Student: What is the target?

Tutor: It is the UPF0102 protein FJZ97_07270 from Chloroflexota, possibly just one domain of it, and the binder is a nanobody. All structures here, and the direction of every change in binding, come from computation and have no measurement behind them.

Student: I have the two sequences, each numbered sequentially along its chain.

Target: MSPPSLGAWGEARAREHLLAQGYTLLASNWRCREGELDLVAEIEGTLVFVEVKTRRSTAYGRPEEAISARKARHLVQAALSYLEASQVADRDWRVDVIAITAARGPRLVQLEHFVDALHGERA

Starting nanobody: QVQLQESGGGLVQAGGSLRLSCAASGNLSGFFGLGWYRQAPGKEREFVAGIVLGIPQYADSVKGRFTISRDNAKNTVYLQMNSLKPEDTAVYYCAAEDVSNDDPYWGQGTQVTVSS

Predicted starting complex, target first:
């Protein structure tokens, strides 16, 4: 049995974080024609679409890679498709980003939760 | 139906600083990015800096000299331009990225002129 990919490992860490912070998890890896949603969660009546970015730590570290405009467009399109498919189009919603840095093993080095990333807010 | 209001352009000596502002308003339900492009005479419009999903991005030519930031309450992005060079002379355009439109929504542009 192969070990999970770094991405799958990172998603597991993100799920643990969200649960510990009081979120309810609604879906993972939800797909539509326009894209994919890593995690869909809810807190206090707000739907939260979470993009999980996992990277490896190096001896010297690396800057956080930018999210391309094309990736961001597809993420927002997938979120809107989820709202329509789930008949909750009028519900409050936002997009969060969780950035995870892993060392060998893998081992969690850092988790940063950027709340409401569409509007540039940082947690 | 996104409206963009730009301000802050002008004439400045090399080595100086300017701060540009761009406020976005209207229907922002599909909005995912706000930023700046520039166009010098006879050249194509090029990316300068932007915020996409809360993450700042910079063209290589301006890294370390320009800083982009956002006022969450006002849907306003700012471009702090330091250590300006004559080659930074251009019309600077605010651009808004929204899923309702394949192309960015563009502001009217503001002239930045850097004299030697």
């Amino acid at each position: 049995m192969s070990p999970p990919s770094l991405g799958a490992w990172g998603e597991a860490r993100a799920r643990e974080h969200l649960l510990a912070q009081g979120y309810t998890l609604l879906a993972s890896n939800w797909r539509c024609r326009e894209g994919e949603l890593d995690l869909v969660a809810e807190i206090e009546g707000t739907l939260v679409f979470v993009e999980v970015k996992t990277r490896r730590s190096t001896a010297y570290g690396r800057p956080e890679e930018a999210i391309s405009a094309r990736k961001a467009r597809h993420l927002v399109q997938a979120a809107l498709s989820y709202l329509e498919a789930s008949q909750v189009a009028d519900r409050d919603w936002r997009v969060d980003v969780i950035a995870i840095t892993a060392a060998r093993g893998p081992r969690l080095v850092q988790l940063e939760h950027f709340v409401d990333a569409l509007h540039g807010e940082r947690a | 139906q996104v409206q963009l209001q730009e301000s802050g352009g002008g004439l400045v000596q090399a080595g100086g600083s300017l701060r540009l502002s761009c406020a976005a308003s209207g229907n922002l339900s599909g909005f995912f990015g706000l930023g700046w492009y520039r166009q010098a005479p006879g050249k194509e419009r090029e990316f300068v800096a932007g915020i996409v999903l809360g993450i700042p991005q910079y063209a290589d030519s301006v890294k370390g000299r320009f800083t982009i930031s956002r006022d969450n309450a006002k849907n306003t992005v700012y471009l702090q331009m330091n250590s300006l060079k004559p080659e930074d002379t251009a019309v600077y355009y605010c651009a808004a990225e929204d899923v309702s439109n394949d192309d960015p929504y563009w502001g009217q542009g503001t002239q930045v002129t850097v004299s030697s």

Where do they meet?

Tutor: The nanobody's CDR3 and its CDR1 residue F32 lie against the target helix carrying A69, A72, R73, V76 and Q77. CDR2 reaches two target loops, one around I67 and one around A117, and the framework also touches the second.

Student: The first trial is Q57W in CDR2. The glutamine rests on target A66 and hydrogen-bonds to the backbone of I67. How does tryptophan do?

Tutor: It ranks lower than the start, and the complex has no reliable pose. A bulky ring may be a poor substitute for a flexible amide beside exposed backbone.

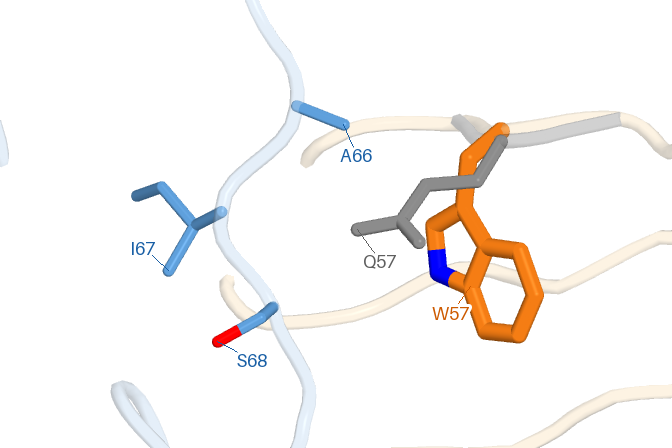
Q57W overlaid on the earlier pose near A66, I67 and S68, with the old side chain gray, the new one orange and target residues blue. Throughout, dashed lines are the polar contacts of just the one model drawn; some don't hold up in repeat predictions, and the text doesn't count them.

Student: What about V99M in CDR3? The valine lies against target R73, V76 and Q77, and its backbone bonds to R73.

Tutor: That is predicted to weaken binding. No dependable pose emerges, but a compact, branched side chain may fit this helix face better than a long, flexible one.

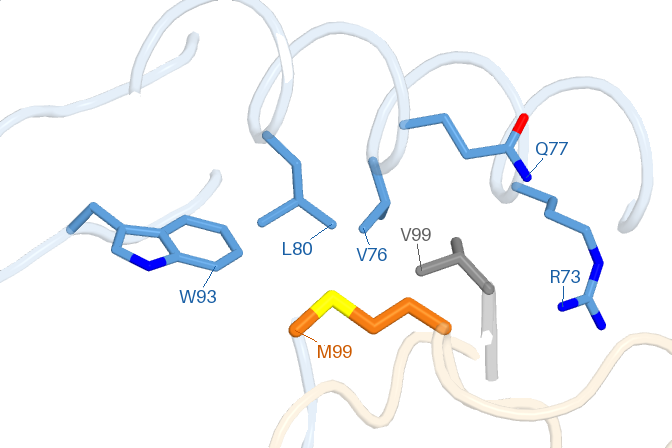
V99M beside target R73, V76 and Q77.

Student: And G30R/G54R/I55V? G30 in CDR1 grazes target V76. In CDR2, G54 shares a backbone hydrogen bond with target A117, and I55 leans on I67.

Tutor: The trio scores below the start. With the placement uncertain, I cannot separate the two added arginines from the shortened isoleucine.

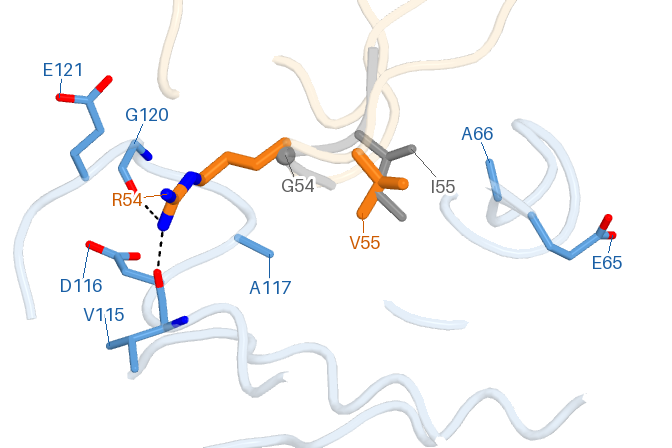
G54R and I55V with target A66, D116 and A117.

Student: G30E/E97K changes the glycine near target V76 and a CDR3 glutamate that just brushes target R73. What happens?

Tutor: It ranks far lower, with no trustworthy pose. Lysine might be repelled by R73, and glutamate might sit badly by nonpolar V76, but neither is tested alone.

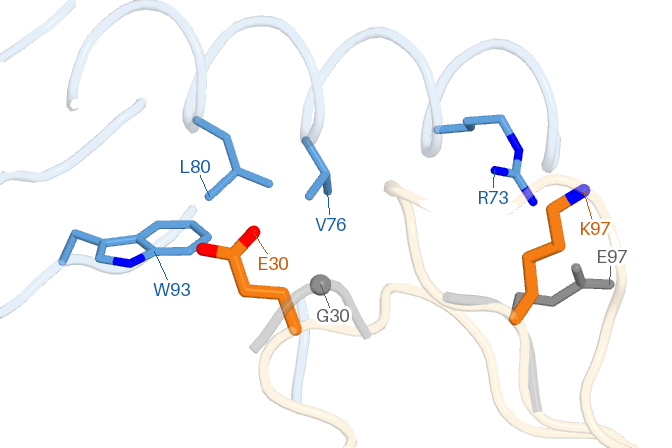
E97K and G30E on the earlier pose, near target R73, V76 and L80.

Student: I55V/V99A trims the side chains that meet target I67 and the helix around V76. How does that fare?

Tutor: It underperforms the start in silico. The pose is unresolved, though both swaps remove nonpolar surface that probably helps the fit.

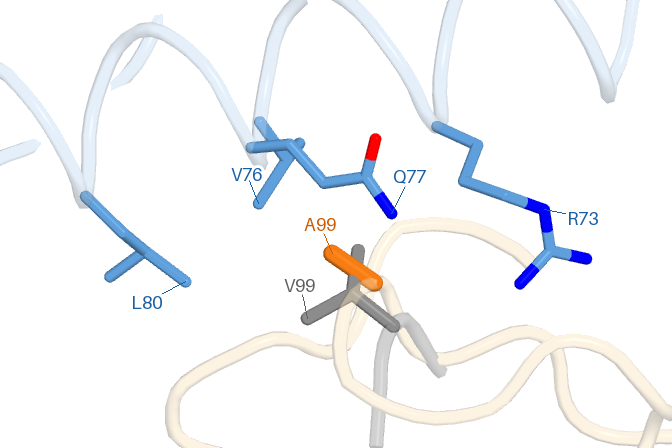
V99A facing target R73, V76 and Q77.

Student: Consider L53D/G54L/E97S. L53 in CDR2 nestles among target I67, A72, A117 and L118, while G54 bonds to A117 and E97 skims R73.

Tutor: By the model, this is much less likely to bind, and it finds no settled position. Putting a charge among those nonpolar residues is a plausible cost, although the other swaps may contribute.

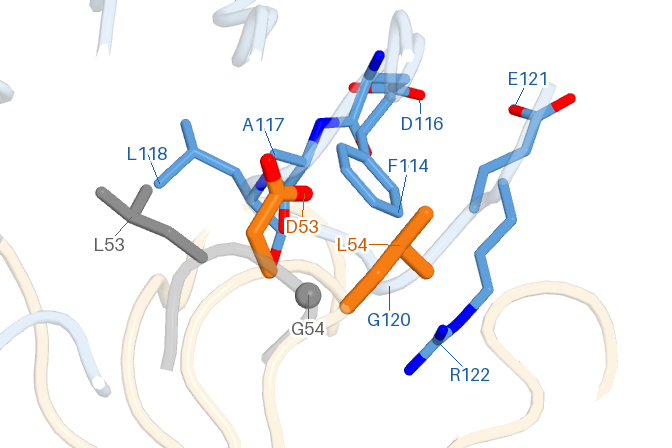
L53D and G54L on the earlier pose, near target F114, A117 and L118.

Student: What of N101Y in CDR3, where the asparagine's backbone hydrogen-bonds to target R73?

Tutor: It scores below the start, without a convincing pose. Tyrosine has the same backbone atoms, so the contacts do not explain the drop. Perhaps the loop changes shape.

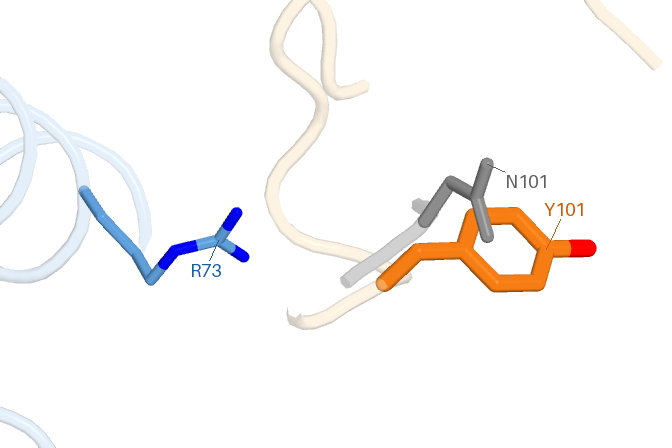
N101Y beside target R73.

Student: Then comes F32G/D98S/D102E. F32 covers target A69, A72 and R73. In CDR3, D98 bonds to R73 through its backbone, and D102 only grazes it.

Tutor: This is predicted to weaken binding greatly. The pose is unclear, and losing the ring that covers the helix is a likely cause, though not an isolated one.

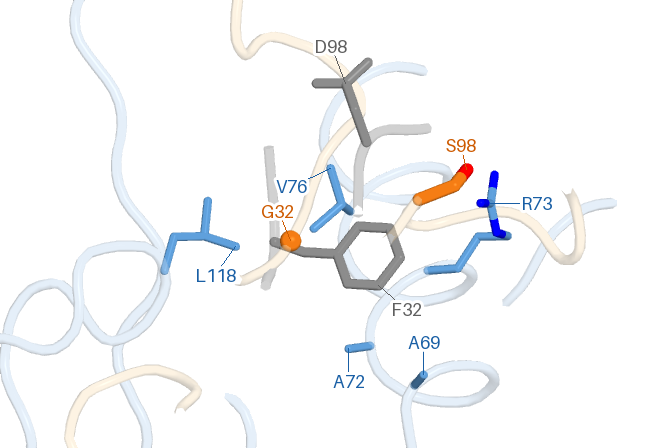
F32G and D98S on the earlier pose, with target A69, A72 and R73.

Student: How about F31I in CDR1? That phenylalanine makes only glancing contact with target L118.

Tutor: It ranks lower, with no reliable placement. So faint a contact hardly accounts for that, and the ring may instead support CDR1 in this design.

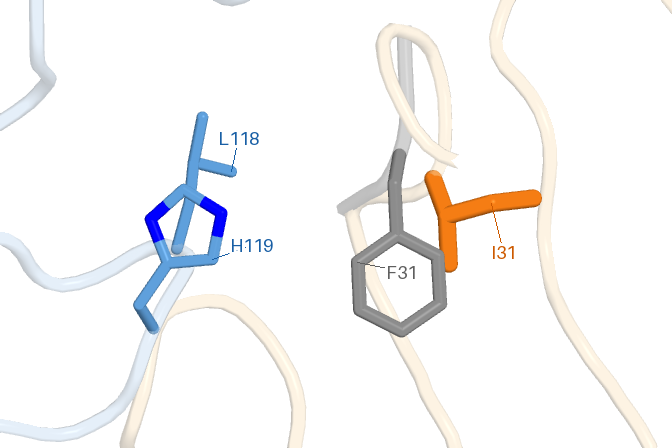
F31I near target L118 and H119.

Student: L53W/V99Y puts aromatics at the leucine between target I67 and L118 and the valine against target V76. What is the result?

Tutor: It scores far below the start, which remains the best design so far. There is no firm pose to inspect, but large rings may overfill places where smaller side chains already fit.

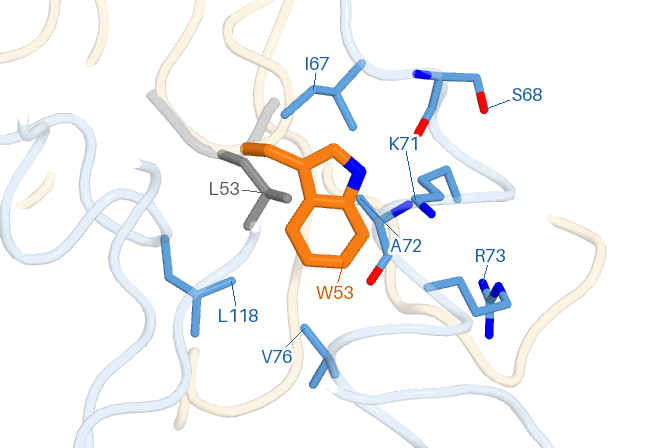
L53W on the earlier pose, among target I67, A72 and L118.

Student: And V52Y/D102P? V52 in CDR2 lightly brushes target I67, S68, A69 and A72, and D102 brushes R73.

Tutor: The pair outperforms the start in silico and becomes the best design so far. Y52 settles against target S68 and A69, while P102 still only skims R73. Binder E97 gains a salt bridge to R73, although Q57 loses its bond to target I67, V99 its bond to R73, and N72 its contact with E121. Fuller packing or a stiffer CDR3 could be responsible.

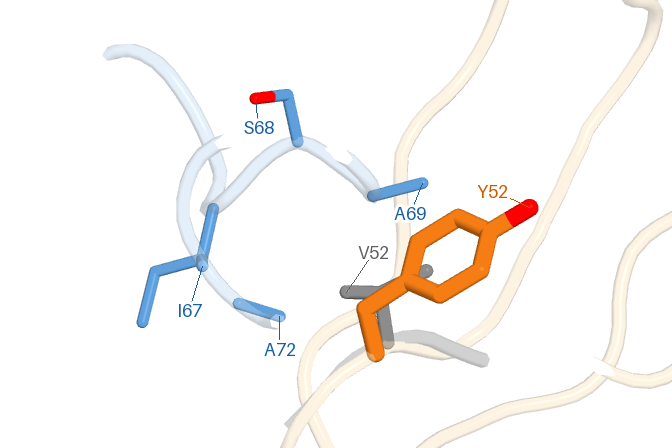
V52Y with target I67, S68, A69 and A72.

Student: From there, what does F31L/Y52R/G54K do? F31 now rests on target H119, Y52 on S68 and A69, and G54 bonds to A117.

Tutor: It ranks about level, so it is not kept. R52 and K54 hydrogen-bond to the backbones of target I67 and V115 respectively, and V99 regains its bond to R73. However, L31 hardly reaches H119, L53 leaves target A72, and the salt bridge goes. Gains and losses may cancel.

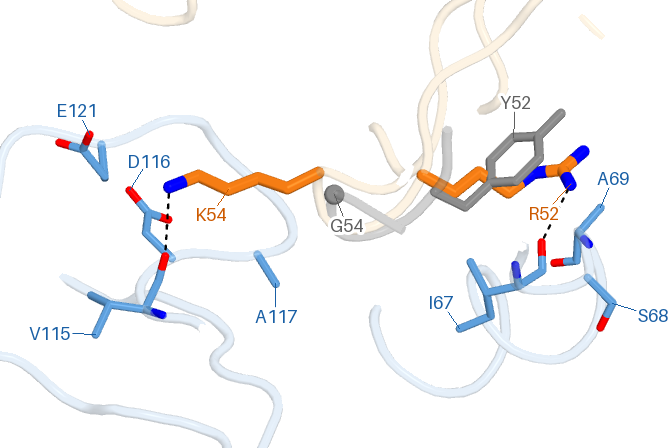
Y52R and G54K near target I67, S68, V115 and A117.

Student: Take S29G/G54R/Q57E. S29 in CDR1 has no lasting contact, G54 bonds to target A117, and Q57 now touches target A66 and S68, bonding to the latter's backbone.

Tutor: It is less likely to bind, by the model, than the best design so far. G29 stays out of contact, and R54 keeps the A117 bond and adds one to target V115. E57 keeps its packing but loses the hydrogen bond, which may matter, since glutamate lacks the amide's donor.

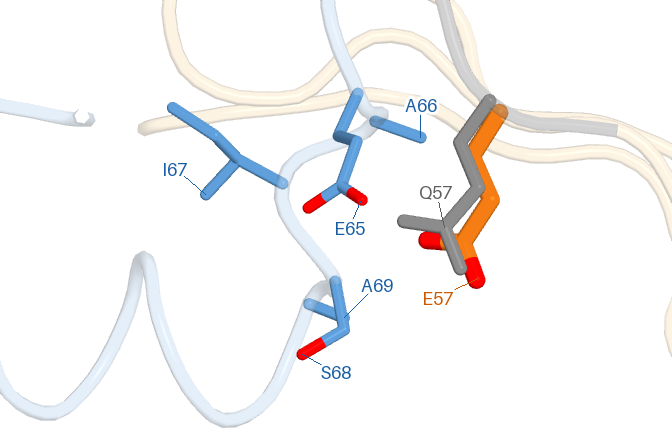
Q57E beside target A66, I67 and S68.

Student: What about S29N/Y52V/P102W? S29 is clear of the target, Y52 lies on its S68 and A69, and P102 skims its R73.

Tutor: That ranks far lower and has no dependable pose. It replaces both residues introduced together earlier, so I cannot assign the loss to one swap.

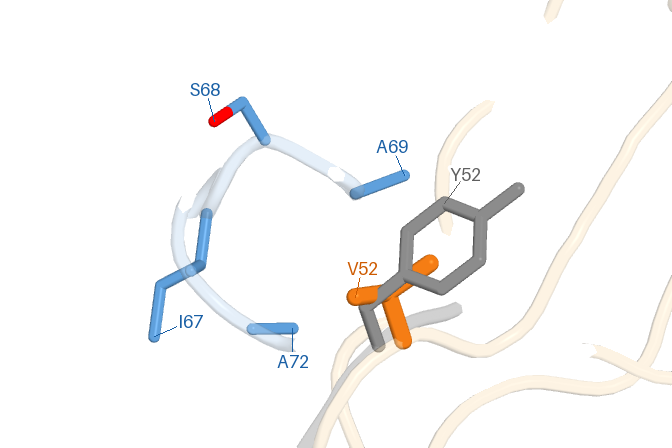
Y52V with target I67, S68 and A69.

Student: And G30L/L34M/Y52V? Neither G30 nor L34 in CDR1 holds a steady contact, and Y52 lies on target S68 and A69.

Tutor: This is predicted to strengthen binding, and all three swaps carry forward. L30 reaches target L80 and W93, M34 meets H119, and V52 rests on I67. Binder F31 gains a backbone hydrogen bond with H119, and V99 recovers its bond to R73. The wider nonpolar contact from CDR1 probably helps, and tyrosine at 52 appears dispensable here.

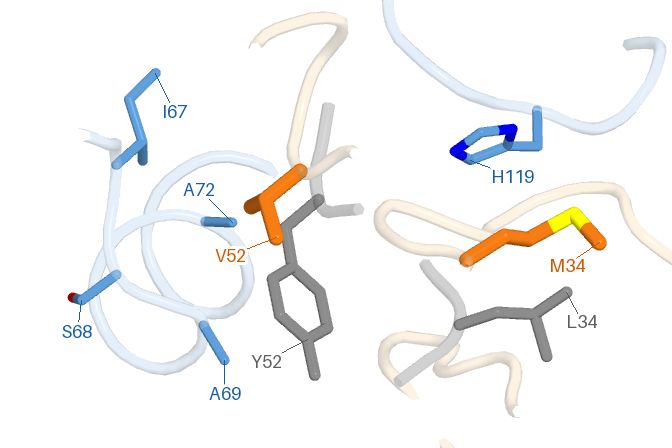
Y52V and L34M with target I67, A69 and H119.

Student: How does S29Y/F31I/E97L compare? S29 now grazes target L118, E121 and R122. F31 sits on target H119 and bonds to its backbone, and E97 brushes A69 and R73.

Tutor: It scores above the best design so far and replaces it. Y29 lies against target W93 and R122 and hydrogen-bonds to W93. I31 preserves both interactions with H119, while L97 only skims A69. The tyrosine's new contacts are a plausible reason, though untested alone. F31I by itself ranks lower in the starting design, so its effect may depend on its neighbors.

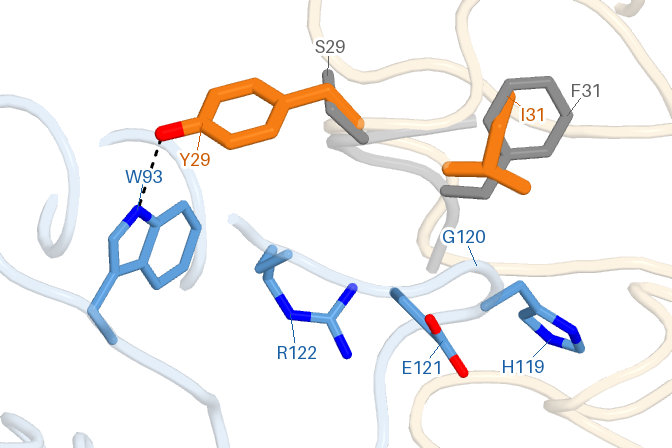
S29Y and F31I near target W93, H119 and R122.

Student: What happens with G33S/L53F/I55Y? G33 in CDR1 brushes target H119. L53 contacts target I67, A72 and A117, and I55 contacts E64, I67 and F114.

Tutor: It underperforms by a wide margin in silico. S33 has no steady contact, F53 moves onto target A72, L75, V76, V95 and V97, and Y55 meets target K53, I67, V97 and F114. Despite further contacts from binder P56 and R70, L30 loses target L80 and I31 loses H119 entirely. The larger rings may shift the nanobody at CDR1's expense.

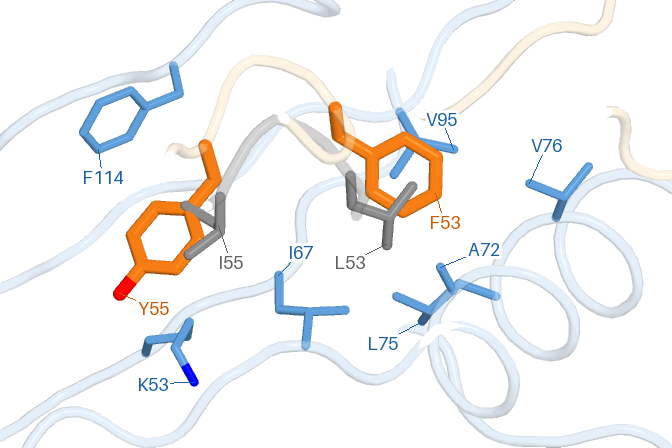
L53F and I55Y among target I67, A72, V76 and F114.

Student: And P102E, where the proline only skims target R73?

Tutor: It scores about the same, and proline stays. The glutamate also just grazes R73, so the opposite charge seems to offer little at this edge of the site.

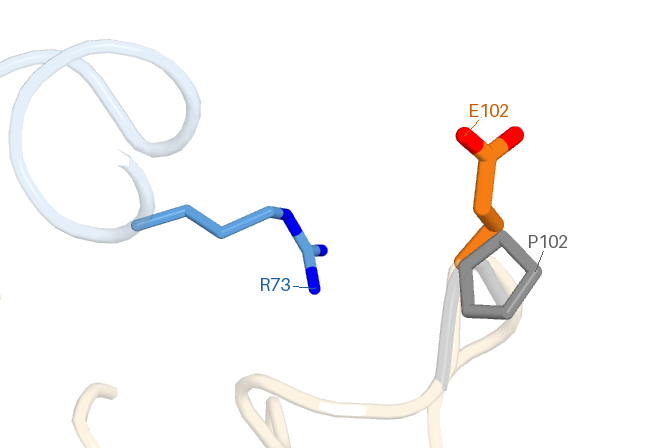
P102E near target R73.

Student: What about G54A? The glycine's contact is its backbone hydrogen bond with target A117.

Tutor: It ranks higher and is kept. A54 rests against target F114 and A117, although the hydrogen bond no longer shows up. Its methyl group probably fills a small nonpolar space. Larger residues here appear only alongside other swaps, in designs that rank level or lower.

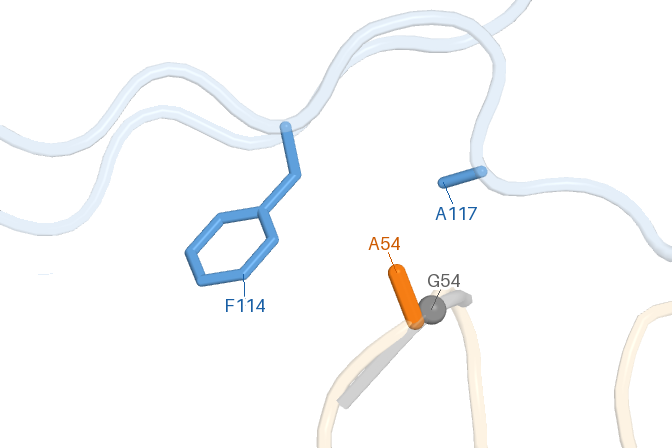
A54, from the G54A swap, with target F114 and A117.

Student: Which design is best overall?

Tutor: That one, carrying S29Y/G30L/F31I/L34M/G54A/E97L/D102P. It ranks far higher than the start, and its interface is predicted with confidence.

Final nanobody: QVQLQESGGGLVQAGGSLRLSCAASGNLYLIFGMGWYRQAPGKEREFVAGIVLAIPQYADSVKGRFTISRDNAKNTVYLQMNSLKPEDTAVYYCAALDVSNPDPYWGQGTQVTVSS

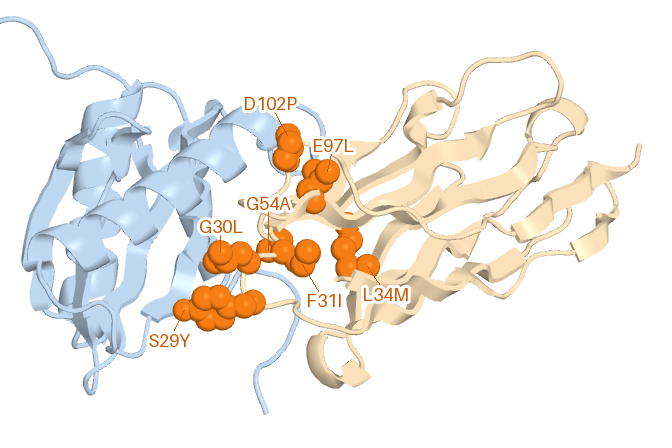
The final complex, with the target pale blue, the binder pale orange and side chains that differ from the start as orange spheres.

Student: So what does this target want from a binder?

Tutor: The predictions favor nonpolar side chains of fitting size. On the target helix, that means the binder's aromatic F32 over A69, A72 and R73, and its compact V99 against V76 and Q77. The backbones of binder D98, V99 and N101 hydrogen-bond to R73.

In CDR2, they favor aliphatic V52, L53 and I55 around target I67, a small A54 against target F114 and A117, and glutamine at 57 beside target A66. In CDR1, they favor Y29 and L30 on the patch around target W93, with I31 and M34 on target H119, though these arrive in groups. Framework R70 and N72 bond to the backbone of the target loop around L118.

The predictions disfavor tryptophan at binder position 57, methionine at 99 and tyrosine at 101. Less certainly, since the swaps are combined, they argue against a charge or a large ring at 53, removing the ring at 32, shrinking 55 or 99, and a charge at 30.